# Fitting a minibinder to a PadR family regulator

How can one small protein satisfy a surface that is both greasy and charged? This site, on a PadR family transcriptional regulator from Lachnospiraceae, sets tyrosine-rich helices beside strands bearing acidic and basic side chains. A binder has to cover the rings without stranding the charges.

Target sequence: MAAHNLYKLDMLILHILSRHDCYGYEITQIINKYSNNTINTRVSSLYPILYRMIEHGYITDYEKIIKQKRKRVYYHLEPEGYDELNKMLMEYHALVAGIQSVLDYDGILLQKGENS

Starting 67-residue binder: HEDVEAVSREMFERGKRLLAERGEYSEEAVIQVMDELEAELEARGIPEPDMMDILGIVYRQLREVVQ

This is the structural model for those sequences.
Amino acid sequence: MAAHNLYKLDMLILHILSRHDCYGYEITQIINKYSNNTINTRVSSLYPILYRMIEHGYITDYEKIIKQKRKRVYYHLEPEGYDELNKMLMEYHALVAGIQSVLDYDGILLQKGENS
Amino acid sequence: HEDVEAVSREMFERGKRLLAERGEYSEEAVIQVMDELEAELEARGIPEPDMMDILGIVYRQLREVVQ
């Protein structure tokens, strides 16, 4: 469908991490649940994004030991990631507002006398 | 019910081998190797919660190798 440019998964991940640190599977579960399953994230979609965010310095990762020596990786939003999130949110809101302006066009021609 | 720690060690050793076969020790190479490891874990039927724990650990280990 036509939804491929309406949002970036990066923005959703950064927002979630702005609320608290998360481990990878937790991020997928939050997105699925809070979008009422309209946005389904899979592991294969998530990790390339996380790796690029780490490379860019937007997030860091660290290990916790859970349940008798099992290791789990958590992600933490860094200041540069907050800046990127704010930029993405501004761009997203501007896009949504622009789309709405086009949807408000009522078919009245605003230019007169223009030569061909 | 695969042991997550054992699979993590196996995937780290395989990841090191894949880096050596590429002859490139860079962050981009690590990411590409991680794509291969993920495909292998998915093909083995590793449940997503376990796969994500494994991939997170192995990525950290391989990143250390290239630094």

All structures and binding effects described here are computed, and none has been measured. Each step makes one or two replacements in the parent sequence, the best design up to that point.

## Glu48 to Leu and Pro49 to Trp

Should I prioritize Glu48 to Leu with Pro49 to Trp when choosing binders to make?

Prediction: No, deprioritize the pair; binding is expected to fall. Both positions, early in the binder's third helix, still touch the target's Tyr25, but Leu48 loses the glutamate's contact with target Val43. The added hydrophobic bulk finds no new partner, though neither replacement can be blamed individually.

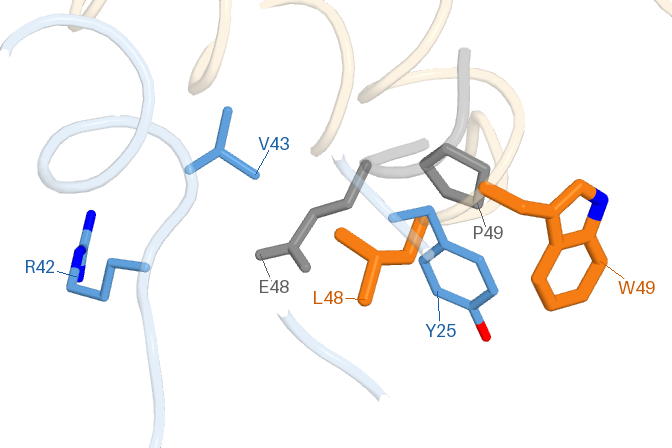
Glu48 to Leu and Pro49 to Trp near target Tyr25, Arg42 and Val43, with old side chains gray, new ones orange and target residues blue. Here and below, any dashes link polar atoms that lie close in one sampled model; the description keeps to bonds found in a majority of the models.

## Asp53 to Asn

True or false: with Asp53 to Asn, the binder no longer binds as well as the parent sequence.

Prediction: True, modelled binding is far weaker. Asp53, in the third helix, forms salt bridges with the target's Arg70 and Arg72, while the asparagine variant cannot be placed reliably. The two side chains are nearly the same size, so the negative charge is probably what matters.

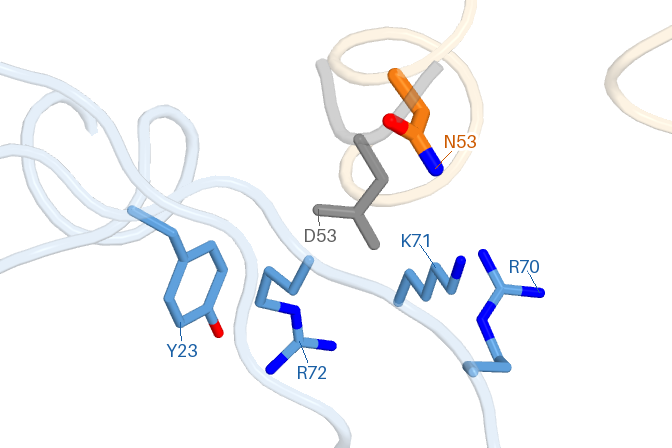
Asp53 to Asn beside target Arg70, Lys71 and Arg72.

## Arg63 to Glu

How does the Arg63 to Glu variant compare with the parent sequence in affinity?

Prediction: It falls short. Arg63, late in the binder's third helix, pairs with the target's Asp61. Glutamate gives up that salt bridge and rests against target Tyr51. A new bridge elsewhere, from binder Asp35 to target Arg42, apparently does not make up for the reversed charge.

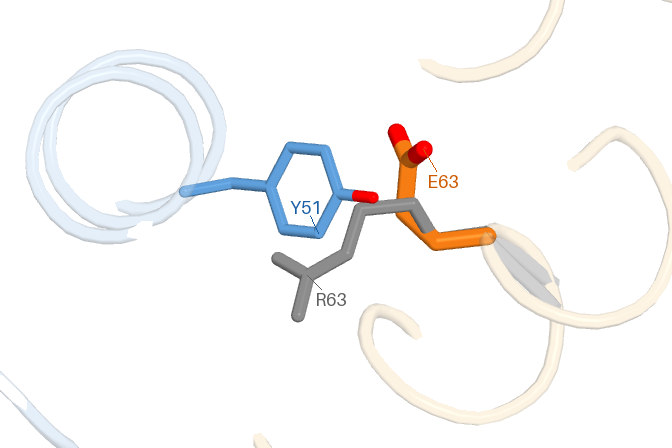
Arg63 to Glu near target Tyr51, with the old binder overlaid on the new pose.

## Asp50 to Pro

Is Asp50 to Pro worth prioritizing?

Prediction: No, computed binding drops sharply. Asp50 makes a salt bridge with the target's Arg70, and with proline there is no trustworthy bound arrangement. Proline offers arginine no hydrogen-bonding side chain and constrains the third helix's backbone; either could contribute.

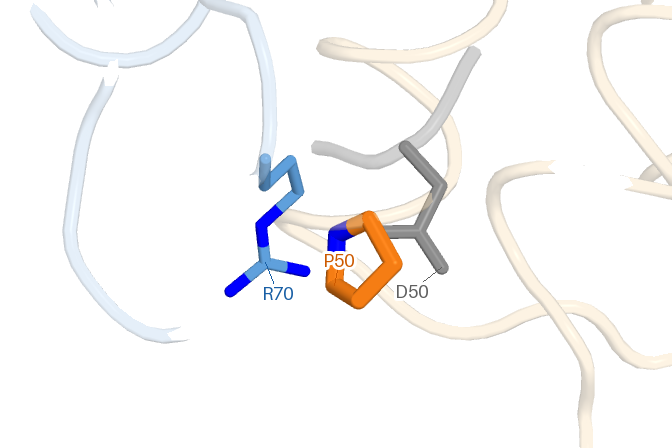
Asp50 to Pro beside target Arg70.

## Met34 to Leu

True or false: Met34 to Leu weakens binding.

Prediction: False, it should bind about as well. In the binder's second helix, methionine lies against the target's Tyr51, whereas leucine meets target Val43 and Tyr47. One hydrophobic contact seems to substitute for another, and the parent sequence keeps Met34.

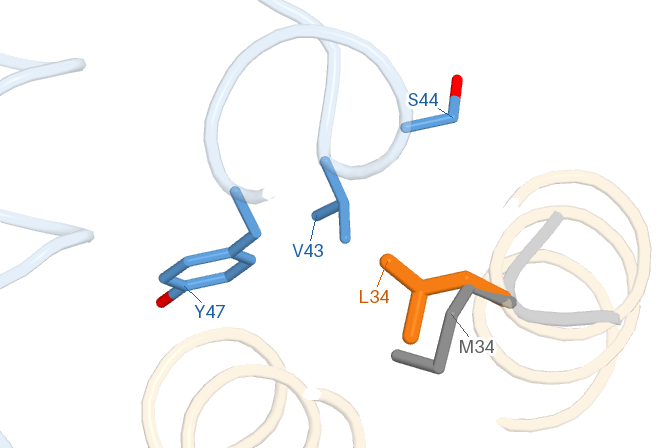
Met34 to Leu near target Val43, Ser44 and Tyr47, with the old binder overlaid on the new pose.

## Glu13 to Ala and Met52 to His

Where does Glu13 to Ala with Met52 to His stand against the parent sequence?

Prediction: Its expected affinity is lower. Position 13, in the first helix, has no lasting target contact either way. Met52, in the third, nestles among the target's Gly24, Tyr25, Thr28, Val43, Leu46 and Tyr47. Histidine adds hydrogen bonds to Tyr47 and the Tyr25 backbone but loses Leu46, and binder Asp53 stops packing against target Arg72. This step cannot separate the two replacements.

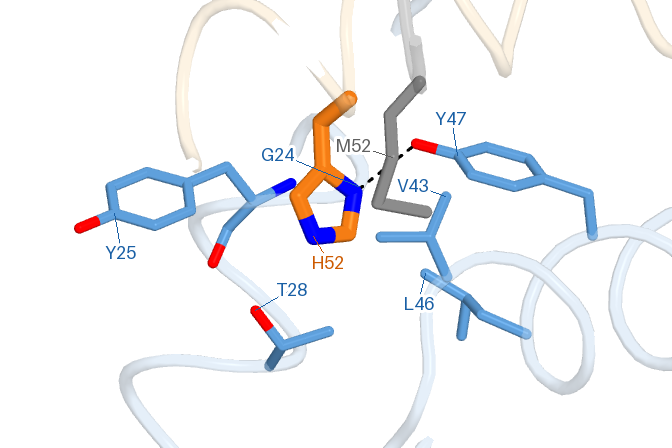
Met52 to His among target Gly24, Tyr25, Thr28, Val43, Leu46 and Tyr47.

## Ile31 to Tyr and Met52 to Phe

Should Ile31 to Tyr with Met52 to Phe move up my list?

Prediction: No particular reason; modelled binding is essentially unchanged. Phe52 keeps all of methionine's contacts, including the backbone hydrogen bond to target Tyr47, so this pocket appears to have room for a ring. In the second helix, position 31 trades target Tyr51 for Pro48. Neither replacement is kept.

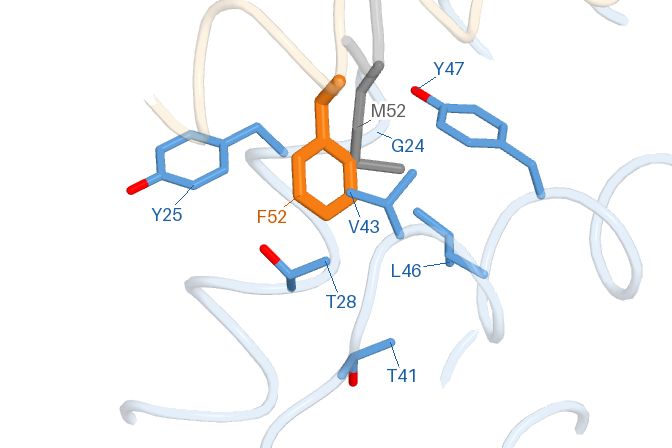
Met52 to Phe among target Gly24, Tyr25, Thr28, Val43, Leu46 and Tyr47.

## Glu5 to Met and Arg63 to Glu

True or false: Glu5 to Met with Arg63 to Glu binds less well than the parent sequence.

Prediction: False, the two come out about level. Glu5, in the first helix, only grazes the target, while methionine settles against its Arg70 and Lys71. The binder's Glu63 again lacks the bridge to target Asp61, though it now hydrogen-bonds to target Tyr51. Since Arg63 to Glu alone fares worse, Met5 may offset that loss. The parent sequence stays.

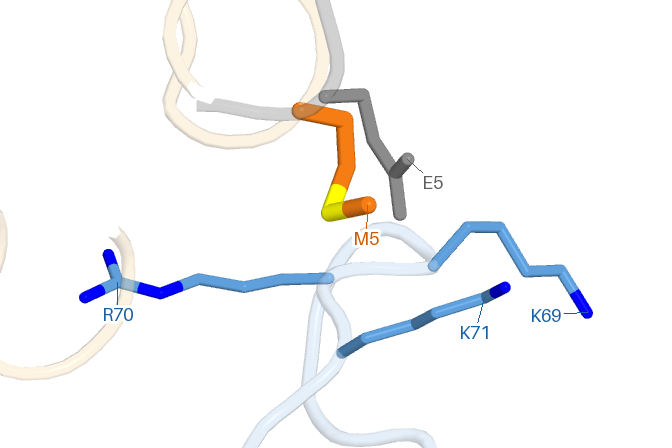
Glu5 to Met beside target Lys69, Arg70 and Lys71.

## Tyr59 to Ala

What does Tyr59 to Ala do to affinity?

Prediction: The variant outperforms the parent sequence and takes its place. Both side chains touch the target's Tyr51 from the third helix. With alanine, the second helix gains contacts: binder Val30 reaches Tyr51, Ile31 meets target Arg52, and Glu27 forms a salt bridge with that arginine. Binder Met52 loses its hold on target Tyr47. The tyrosine ring may have been obstructing a closer fit.

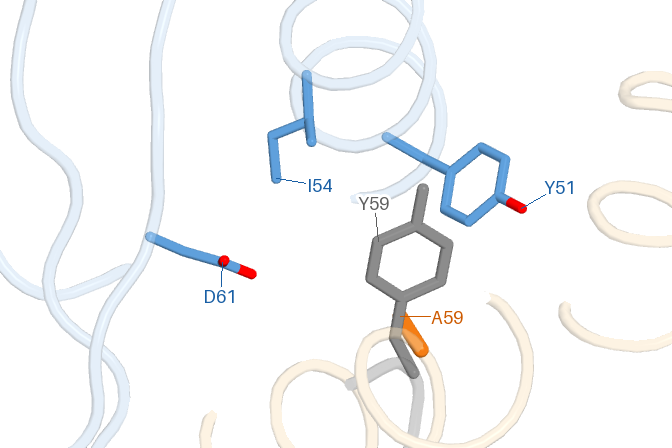
Tyr59 to Ala near target Tyr51, Ile54 and Asp61.

## Met52 to His

With Ala59 in place, should I prioritize Met52 to His?

Prediction: Yes, binding is expected to rise, and His52 is carried forward. Methionine here touches the target's Gly24, Tyr25, Val43 and Leu46. Histidine gives up Leu46, restores packing and a backbone hydrogen bond to Tyr47, and adds hydrogen bonds to Tyr47 and the Tyr25 backbone. Its polar ring seems suited to a pocket with both greasy walls and polar groups. The earlier histidine variant had Ala13 and Tyr59, and either difference could explain its poorer showing.

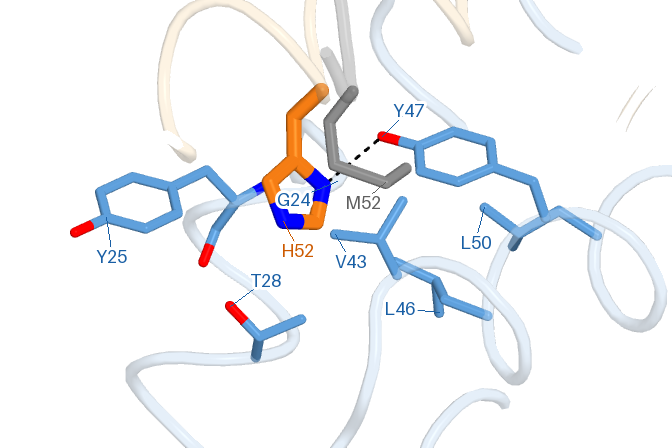
Met52 to His among target Gly24, Tyr25, Val43, Leu46 and Tyr47.

## Glu48 to Arg and Ile57 to Leu

True or false: Glu48 to Arg with Ile57 to Leu costs affinity.

Prediction: True, the computed loss is large. Leu57, midway along the third helix, extends isoleucine's contact with target Lys71 to target Glu63 and Val73. Arg48, however, hardly reaches target Tyr25 and Val43, where glutamate packed, and binder His52 loses its bond to the Tyr25 backbone. Loosening at this end is a plausible cause, but neither replacement is tested alone.

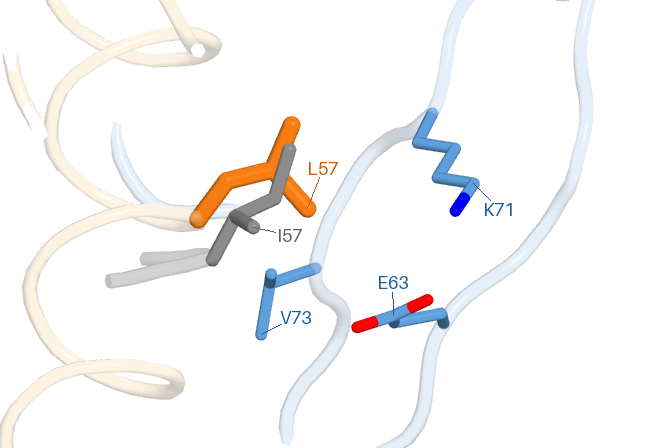
Ile57 to Leu beside target Glu63, Lys71 and Val73.

## Asp50 to Asn

How does Asp50 to Asn compare with the parent sequence?

Prediction: It is a close match in modelled affinity, and Asp50 stays. The salt bridge to target Arg70 becomes a hydrogen bond. A neutral polar partner seems sufficient here, unlike at position 53, which suggests that proline's problem goes beyond lost charge.

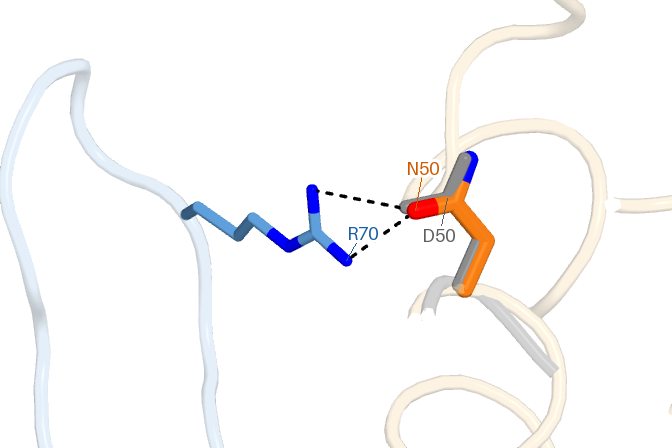
Asp50 to Asn beside target Arg70.

## Glu27 to Ser and Ala59 to Met

Does Glu27 to Ser with Ala59 to Met deserve priority?

Prediction: Yes, predicted binding rises, and both enter the parent sequence. Binder Glu27 bridges to target Arg52 but sits near the like-charged target Glu55. Serine gives up the bridge and hydrogen-bonds to Glu55 instead. Ala59 by now only brushes target Tyr51, whereas methionine packs against target Tyr47, Leu50 and Tyr51, perhaps flexing into space that suits tyrosine poorly. Relieved repulsion, fuller packing or both could account for the gain.

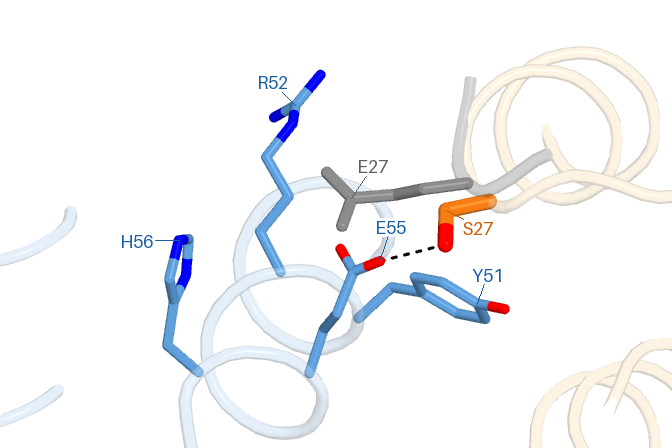
Glu27 to Ser near target Tyr51, Arg52 and Glu55.

## Arg60 to Val

True or false: Arg60 to Val leaves the binder weaker than the parent sequence.

Prediction: False, it is expected to hold about as well. From the third helix, Arg60 forms salt bridges with the target's Asp61 and Glu63 and touches its Val73. Valine keeps only Val73, while binder Glu28 gains a bridge to target Arg52. That may compensate, or the original bridges may contribute little. Arg60 is retained.

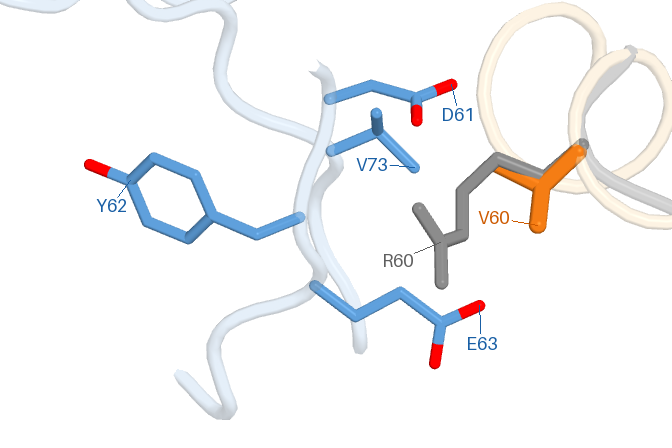
Arg60 to Val near target Asp61, Glu63 and Val73.

## Glu5 to Gln

How does affinity compare after Glu5 to Gln?

Prediction: It closely matches that of the parent sequence, which keeps Glu5. In this design glutamate packs against the target's Lys71 and hydrogen-bonds to its backbone. Glutamine does both too, so the charge appears dispensable.

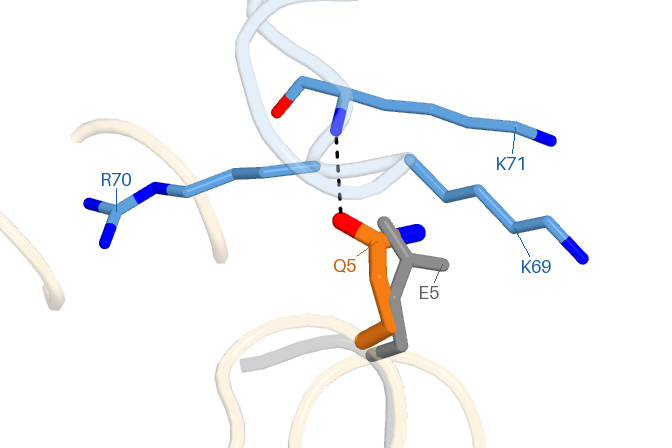
Glu5 to Gln beside target Lys69, Arg70 and Lys71.

## Gly56 to Trp

Should I put Gly56 to Trp ahead of the parent sequence?

Prediction: No, modelled binding falls steeply. From the third helix, glycine just skims the target's Tyr47, Val73 and Tyr75. Tryptophan presses on these and on target Tyr51 and Ile54, but the binder shifts. Its Ser27 and Val30 leave Tyr51, and Ser27 loses the bond to target Glu55. The large ring probably wedges the helices out of position.

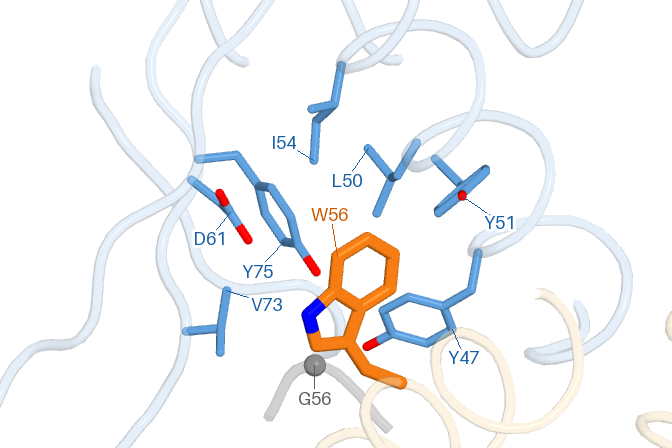
Gly56 to Trp among target Tyr47, Tyr51, Ile54, Val73 and Tyr75.

## Which design comes out best?

The best carries Glu27 to Ser, Met52 to His and Tyr59 to Met. It is predicted to bind far better than the starting design, with a confidently modelled interface.

Final sequence: HEDVEAVSREMFERGKRLLAERGEYSSEAVIQVMDELEAELEARGIPEPDMHDILGIVMRQLREVVQ

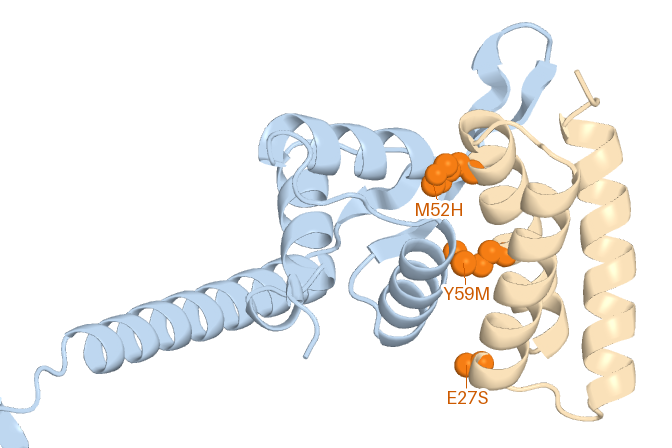
The final complex, with the target pale blue, the binder pale orange and side chains that differ from the start as orange spheres.

## What does this target want from a binder?

The predictions favor an interface carried by the third helix and supported by the second. Binder position 53 wants a negative charge facing target Arg70 and Arg72, while position 50 accepts aspartate or asparagine. In the improved background, position 52 prefers histidine, which both packs and hydrogen-bonds between target Tyr25 and Tyr47. Flexible, hydrophobic Met59 beside target Tyr51 is favored together with small, neutral Ser27 near target Glu55. Arg63 is worth keeping opposite target Asp61, whereas positions 5, 34 and 60 tolerate the alternatives tried.

The predictions argue against proline at 50, tyrosine at 59 and tryptophan in place of Gly56. Glu48 is safest left alone, although both unfavorable variants there carry a second replacement. Extra contacts at one position seem to help only when the rest of the binder stays seated.